Designing a nanobody against the PydA carrier domain

The target is the carrier domain of PydA, a hybrid PKS-NRPS synthetase from Acremonium sp.

Target sequence: TQLTEAESELAQIWKDVLPQQLQEVHLIDGASDFFQVGGNSMLLIELRRLVASRLQVDIPLLRLFESSTLGAMAAVIQDLS

Starting nanobody: EVQLLESGGGEVQPGGSLRLSCAASGFTLSDYFMSWYRQAPGKQREWVSVIGEDGGTAYAESVKGRFTISRDNAKNTLYLQMSSLRAEDTAVYYCAKLEDTEEGDREYWGQGTLVTVKP

Computed backbone of the complex, before any changes:
């Protein structure tokens, strides 16, 4: 249940992108999948923009589709840092 | 005008196969990320697969190993080859064009094609 610092930063970006009233997603963890918690392709583009602006990492969009869980996505971001 | 027309849906038995098509007009399909989504009755629309501009692909975990996205650039057509079909694959399938521009994001959708996997 404990998030790494990288996962915590990314989780905040997910919460900012995902619809506020979609569901009671109070506990996003490393196994949470972006597309299963209310995400879609357009929201993934927005997420990419926020990662670029807030975390200074430019991720190819396909890499985000391939790594759609919080943990996997955070790992990709760290690898590209 | 951007138009997307899905076809190839139908009824199949569990374990069966179908190939869906999405004929695109008004744009060059290979210039964009193209996706398949599906929506079962009473559920949210769910992402299934994507093919990027350079031909790279990705799949939702629930369909990996069973579904293959592809395209034919000469026919400007997107495909979804579905095999080992299960009852939970029953849904209306949509293709979508994803546009990532400075003016904003847009998704264009077809009318959908129904896939029914009999219990």
């Amino acid at each position: 249940t404990q998030l790494t610092e990288a996962e915590s930063e990314l989780a905040q970006i997910w919460k900012d992108v995902l619809p506020q009233q979609l569901q009671e997603v109070h506990l996003i963890d490393g196994a949470s999948d972006f597309f299963q918690v209310g995400g879609n392709s357009m929201l993934l583009i927005e997420l990419r923009r926020l990662v670029a602006s807030r975390l200074q990492v430019d991720i190819p969009l396909l890499r985000l589709f391939e790594s759609s869980t919080l943990g996997a996505m955070a790992a990709v971001i760290q690898d590209l840092s | 005008e951007v138009q997307l027309l899905e076809s190839g849906g139908g009824e199949v038995q569990p374990g069966g196969s179908l190939r869906l098509s999405c004929a695109a007009s008004g744009f060059t399909l290979s210039d964009y990320f193209m996706s398949w989504y599906r929506q079962a009755p009473g559920k949210q629309r769910e992402w299934v697969s994507v093919i990027g501009e350079d031909g790279g692909t990705a799949y939702a975990e629930s369909v990996k190993g069973r579904f293959t996205i592809s395209r034919d650039n000469a026919k400007n057509t997107l495909y979804l080859q579905m095999s080992s079909l299960r009852a939970e694959d029953t849904a209306v399938y949509y293709c979508a064009k994803l546009e990532d521009t400075e003016e904003g994001d847009r998704e264009y959708w077809g009318q959908g094609t129904l896939v029914t996997v009999k219990p």

The site is mostly helical. It presents the hydrophobic target residues F35, M42, I45, L61, L62 and F65 alongside polar N40 and S41 and acidic E66. The nanobody meets it with all three CDR loops and with framework residues Y37 and W47. Numbering runs sequentially along each chain rather than following an antibody scheme.

All structures and binding outcomes here are predictions, with no measurements behind them. Each variant is made from the running best, initially the starting nanobody, and its mutations carry forward only if it improves on that design.

1. T57L and L98Y change CDR2 and CDR3. Binder T57 grazes target L62 and E66, while L98 rests against target S41, M42 and I45. Versus the running best, the pair is predicted to bind far worse. The variant cannot be placed reliably on the target, so its contacts are unknown. Tyrosine may fit poorly in the leucine's place, but neither mutation is tested alone.

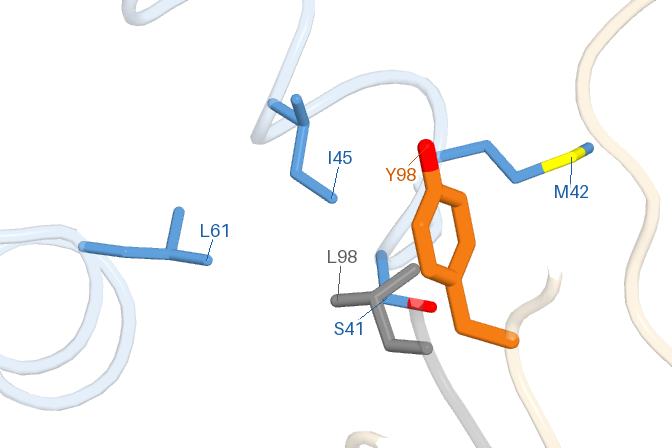
L98Y near target S41, M42, I45 and L61, with the old side chain gray, the new one orange and target residues blue. Throughout, dashed lines are the polar contacts of just the one model drawn; a bond that most other predictions lack is treated as absent in the text.

2. T101R and E107R put arginines into CDR3, where the T101 backbone hydrogen-bonds to target R49 and E107 lies against target M42. Basically, these mutations push predicted binding downward. No dependable binding geometry emerges. Added positive charge near target R49 is a possible cause.

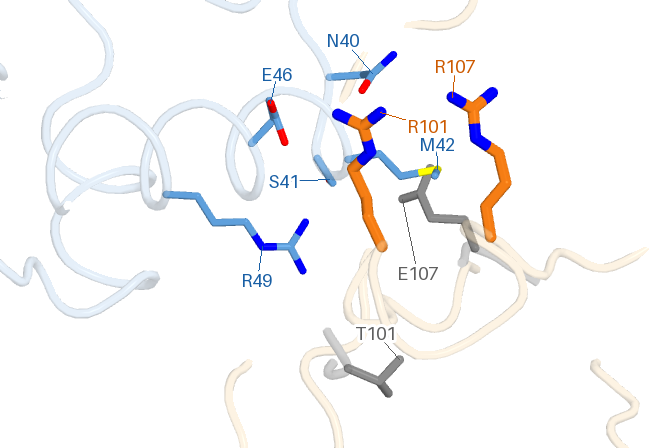
T101R and E107R, laid onto the earlier design's pose, near target S41, M42, E46 and R49.

3. E102P and D105S remove two acids from CDR3. E102 has no lasting target contact, whereas D105 touches target M42 and I45 and forms a salt bridge with R49. The binder with both should bind more avidly, and it becomes the running best. P102 makes no lasting contact either, and S105 only brushes M42 and I45, so contacts do not explain the gain. Proline restricts the backbone and may steady the loop.

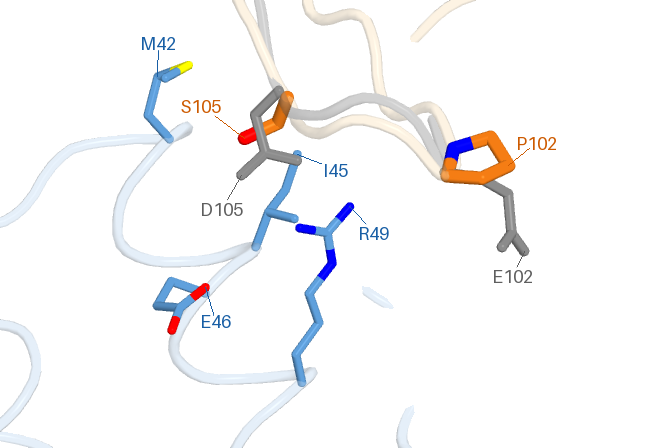
D105S and E102P with target M42, I45, E46 and R49.

4. T57P and S105N replace residues in light contact, T57 with target L62 and E66, and S105 with target M42 and I45. Versus the running best, modelled binding is far worse. N105 settles against both neighbours and hydrogen-bonds to the M42 backbone. However, P57 holds no contact, binder F33 loses target F65, and binder A58 loses target E66. Those losses may outweigh the new bond.

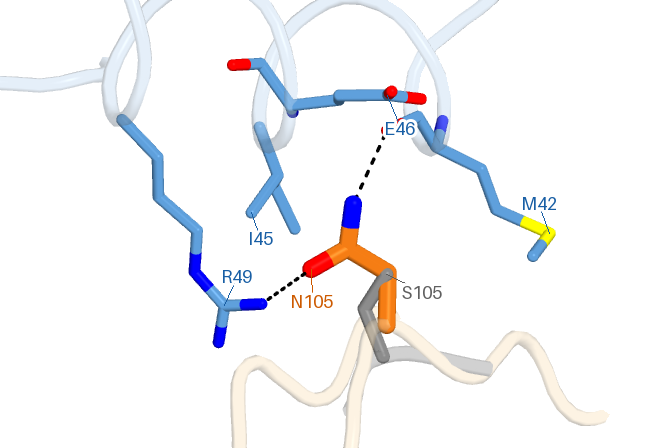
S105N beside target M42, I45, E46 and R49.

5. F33S and V50E make two hydrophobic positions polar. F33 in CDR1 lies across target L61, L62 and F65, and V50 in CDR2 also meets F65. Basically, the pair pushes computed binding sharply downward. S33 makes no stable contact, while E50 stays against F65. Losing a ring and setting a charge against a nonpolar surface are both plausible costs.

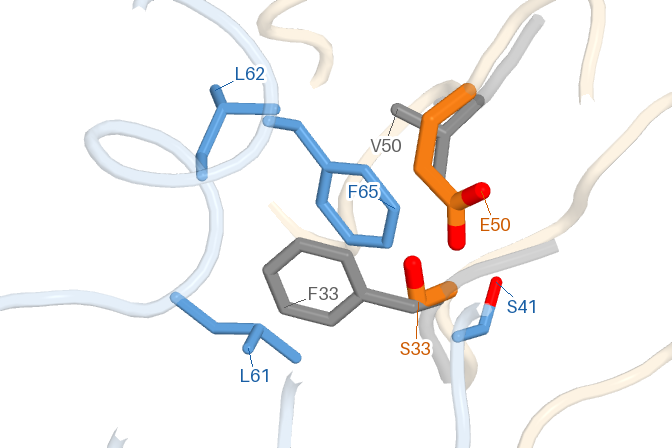
F33S and V50E with target S41, L61, L62 and F65.

6. L98I and R106Q alter CDR3, where L98 contacts target S41 and I45 and R106 skims target M42. This binder is expected to bind less avidly than the running best. Both new residues keep those partners, but binder F33 loses target F65. Isoleucine branches closer to the backbone than leucine and might disturb nearby packing.

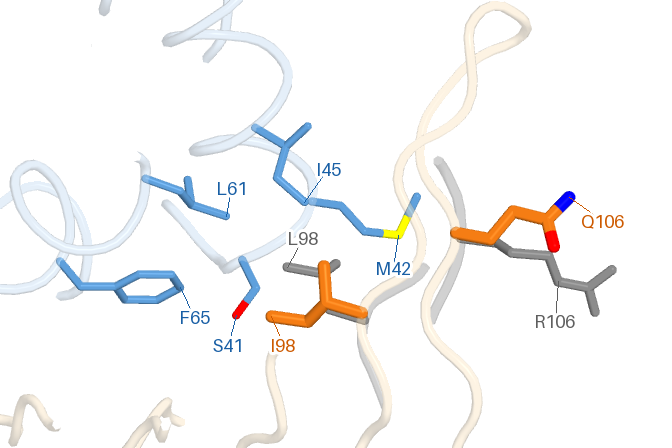
L98I and R106Q near target S41, M42, I45 and F65.

7. F33T shrinks the residue covering target L61, L62 and F65, and T101W enlarges a CDR3 residue that now lacks a stable contact. Versus the running best, predicted binding is much worse. T33 loses the hydrophobic patch, while W101 hydrogen-bonds to target R49 through its backbone. That bond probably cannot make up for the missing phenyl ring.

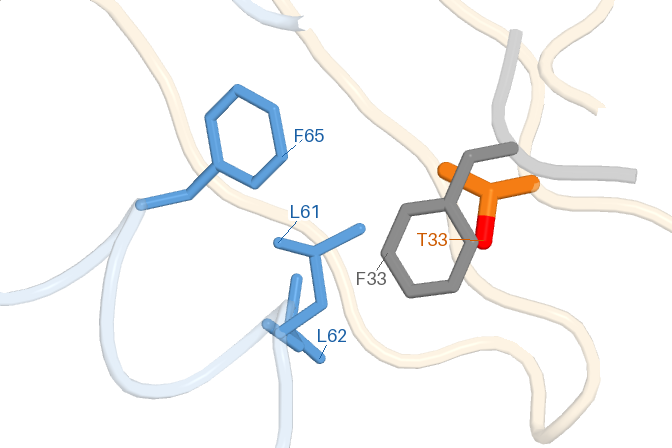
F33T with target L61, L62 and F65.

8. F33Y adds a hydroxyl to the ring on that same patch, and S105D restores aspartate where serine brushes target M42 and I45. Basically, the mutations push expected binding downward. Y33 keeps the ring's partners, and D105 regains closer packing and the salt bridge to target R49. The contacts offer no explanation, though stripping water from either polar group could be costly.

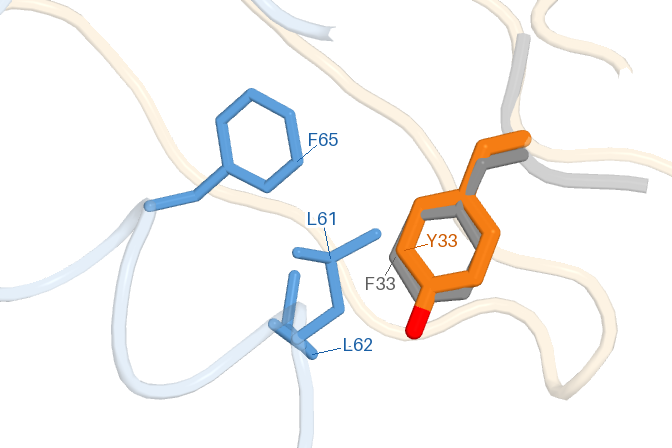
F33Y beside target L61, L62 and F65.

9. G56P replaces a CDR2 glycine that grazes target L62, and T101D replaces a threonine with no persistent partner. The binder with these mutations should bind less avidly than the running best. P56 nevertheless sits against L62, D101 lightly touches target R49, and binder S105 gains a hydrogen bond to R49. Proline may strain a backbone shape that glycine adopts easily.

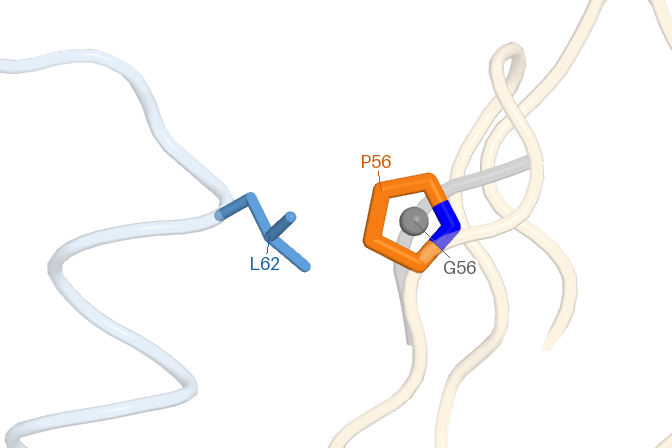
G56P next to target L62.

10. G52S adds a side chain at a CDR2 position without stable contact, and D100I replaces a CDR3 aspartate resting on target I45. Versus the running best, the pair is predicted to bind better, and both mutations carry forward. S52 just reaches target L62, and I100 stays against I45. Serine may fill a small gap, or isoleucine may suit its nonpolar neighbour; this variant cannot separate the two.

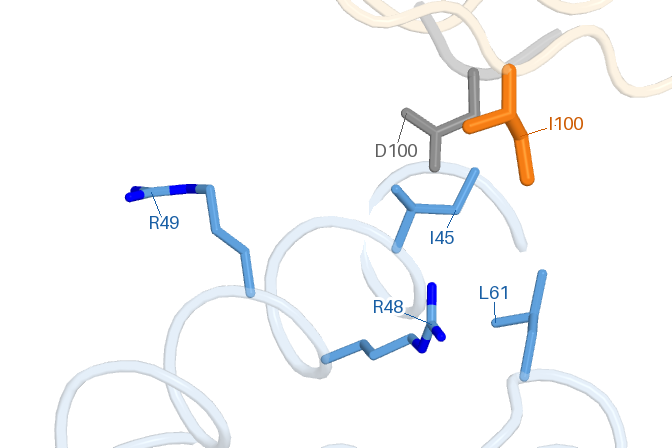
D100I with target I45, R48, R49 and L61.

11. I100Y and S105V change CDR3 residues that contact target I45 and M42, respectively. Basically, they push modelled binding steeply downward. V105 touches both M42 and I45, but Y100 has no steady partner. The bulky ring may not fit beside I45, although the valine could also be responsible.

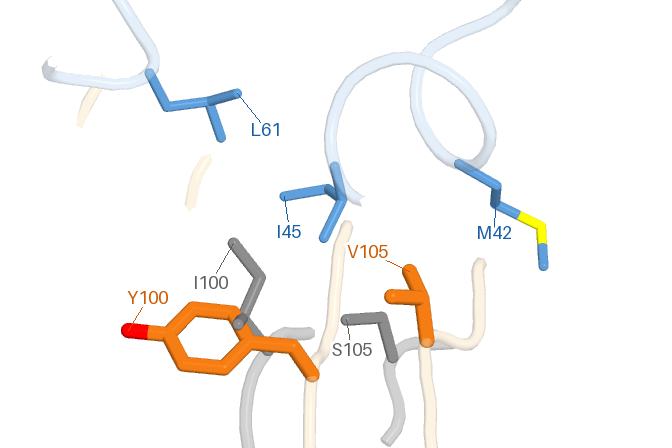
S105V and I100Y near target M42, I45 and L61.

12. F33L replaces the ring spanning target L61, L62 and F65, and E103D shortens a CDR3 acid with no lasting contact. The resulting binder is expected to bind less avidly than the running best. L33 reaches only L61 and D103 remains unengaged, though binder E107 gains a hydrogen bond to target S41. Hydrophobicity alone seems insufficient at position 33.

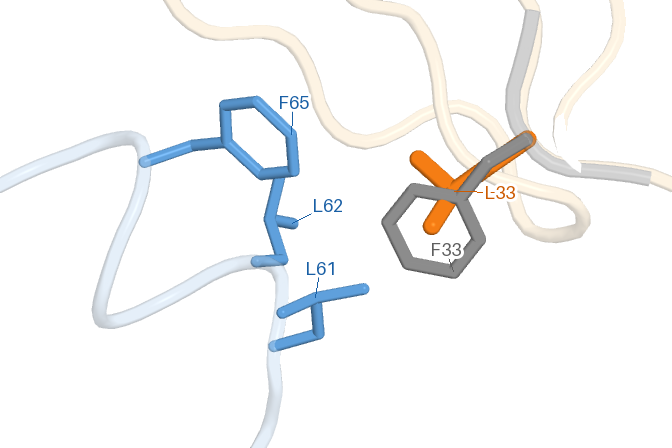
F33L with target L61, L62 and F65.

13. L98E puts an acid where leucine meets target S41 and I45, and R106V replaces the arginine skimming target M42. Versus the running best, computed binding is far worse. The complex is too uncertain for contacts to be read. Burying a carboxylate beside I45 would probably be unfavourable.

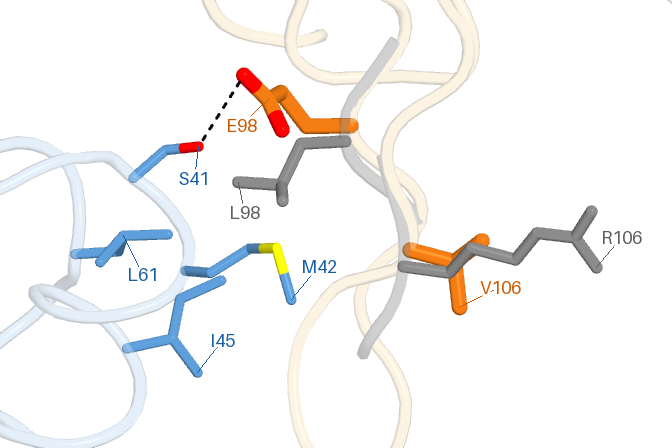
L98E and R106V with target S41, M42, I45 and L61.

14. A58V enlarges a CDR2 alanine lying against target F65 and E66, and R106Y changes the light contact with target M42. Basically, the pair pushes predicted binding far downward. V58 adds target L62 to its partners, and Y106 still only grazes M42. No lost contact explains the drop, but valine may crowd a space suited to a methyl group.

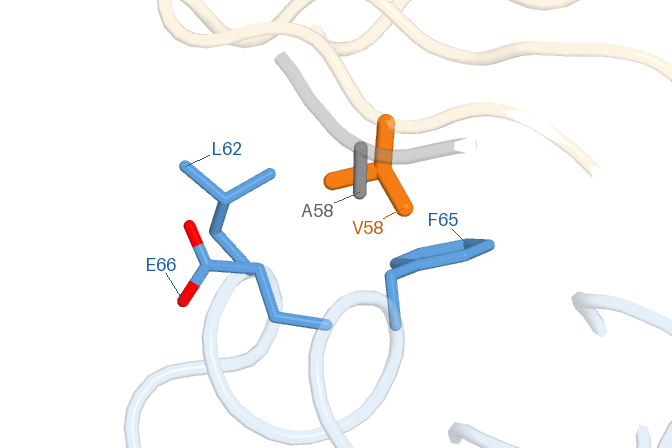
A58V beside target L62, F65 and E66.

15. F33V trims the side chain over target L61, L62 and F65, and S52G removes the serine brushing L62. The binder with both should bind much less avidly than the running best. G52 still brushes L62, and binder E107 gains a hydrogen bond to target S41, but V33 loses the patch. Like serine and threonine, valine appears too short here.

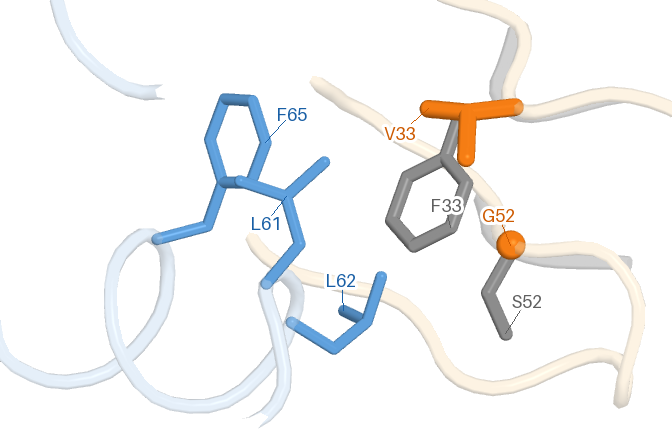
F33V and S52G near target L61, L62 and F65.

16. I100D returns aspartate to the position touching target I45, and G104Y replaces a CDR3 glycine with no stable contact. Versus the running best, this variant is predicted to bind better, and it takes over. D100 keeps I45, Y104 finds no lasting partner, and binder E107 gains a hydrogen bond to target S41. That bond also appears in poorer variants, so the benefit may lie in loop shape instead. Isoleucine at 100 is evidently dispensable.

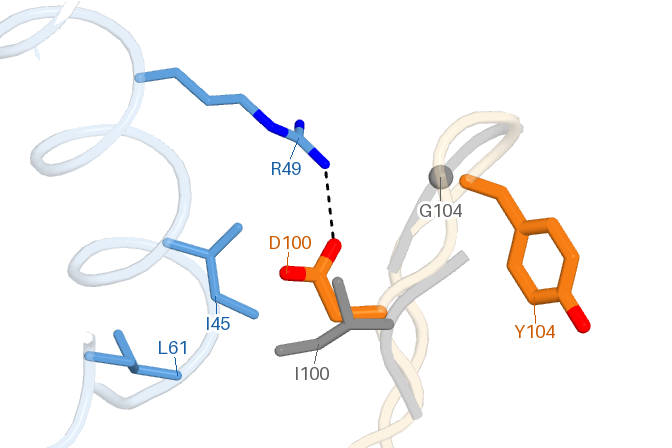
I100D and G104Y with target I45, R49 and L61.

17. A58V and L98W add bulk where A58 meets target F65 and E66 and L98 meets target S41 and I45. Basically, they push expected binding strongly downward. V58 additionally reaches target L62, and W98 reaches F65. Binder Y37 now leans on S41 but loses its hydrogen bond to that residue's backbone, binder D100 trades I45 for a salt bridge with target R48, and binder S105 loses target M42. The larger side chains seem to shift the interface.

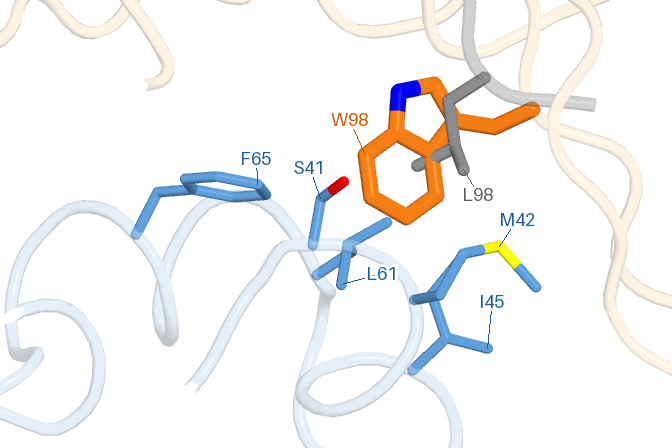
L98W among target S41, M42, I45, L61 and F65.

18. F33W enlarges the ring on target L61, L62 and F65, and V50S replaces the valine touching F65. This binder is predicted to bind far less avidly than the running best. W33 keeps the patch, but S50 loses F65, binder A58 loses target F65 and E66, and binder Y37 again swaps its bond to the S41 backbone for packing. New polar links from binder D100 and T101 to target R48 and R49 apparently cannot offset the looser fit around F65.

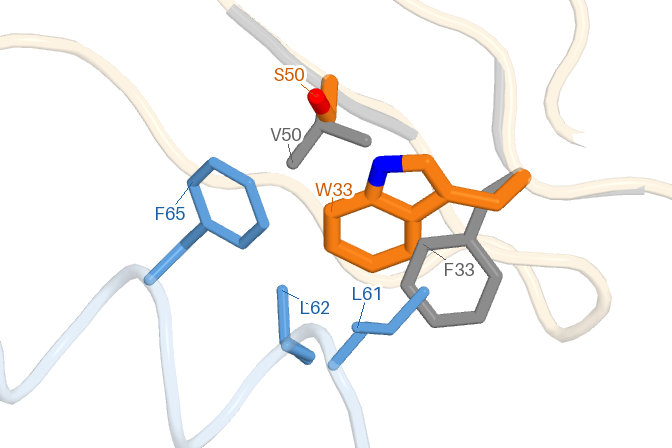
F33W and V50S near target L61, L62 and F65, with the old binder laid onto the new pose.

19. T57Y and L98Y introduce tyrosines where T57 grazes target L62 and E66 and L98 contacts target S41 and I45. Versus the running best, modelled binding is much worse. Y57 keeps the same light contacts, Y98 exchanges S41 for target M42, and binder D100 loses I45. This fits a need for leucine's shape at 98, although the effect of T57Y is not separated.

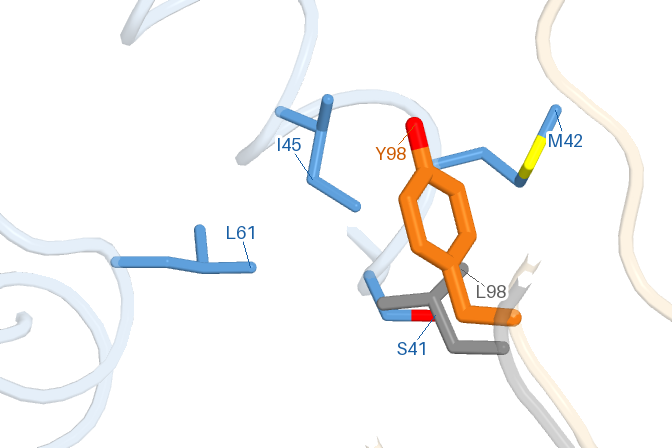
L98Y with target S41, M42, I45 and L61.

The overall best is variant 16, which carries G52S, E102P, G104Y and D105S. It is predicted to bind far better than the starting nanobody, and its interface is modelled with confidence.

Final sequence: EVQLLESGGGEVQPGGSLRLSCAASGFTLSDYFMSWYRQAPGKQREWVSVISEDGGTAYAESVKGRFTISRDNAKNTLYLQMSSLRAEDTAVYYCAKLEDTPEYSREYWGQGTLVTVKP

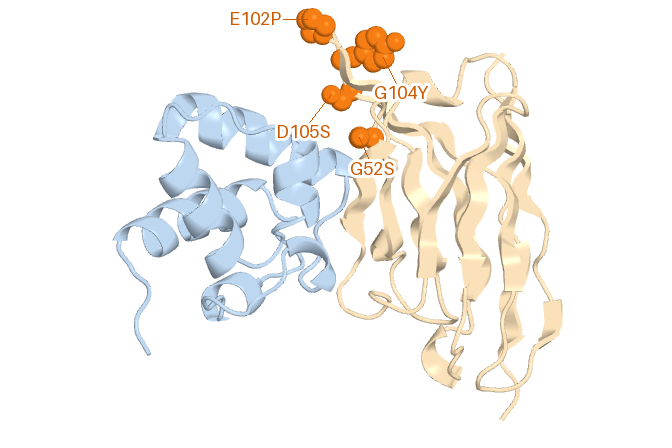
The final complex, with the target pale blue, the binder pale orange and side chains that differ from the start as orange spheres.

The predictions favor a closely fitted hydrophobic surface around target F65, built from binder F33, W47, V50 and A58. F33 also covers target L61 and L62, W47 reaches target F35, and binder S52 rests against L62. Phenylalanine fares best at 33, and leucine at 98, where it meets target S41 and I45. Binder Y37 and E107 supply hydrogen bonds to S41. In the rest of CDR3, the favored combination has aspartate at 100 against I45, a small serine at 105 against target M42 and I45, and P102 and Y104 without direct contacts.

The predictions argue against shrinking or elaborating F33, making V50 polar, enlarging A58, or changing the shape or charge of L98. Because mutations always come in pairs, these preferences are inferences, and Y37 and W47 are never varied. Across the variants, preserving the hydrophobic fit appears to matter more than adding a hydrogen bond or salt bridge.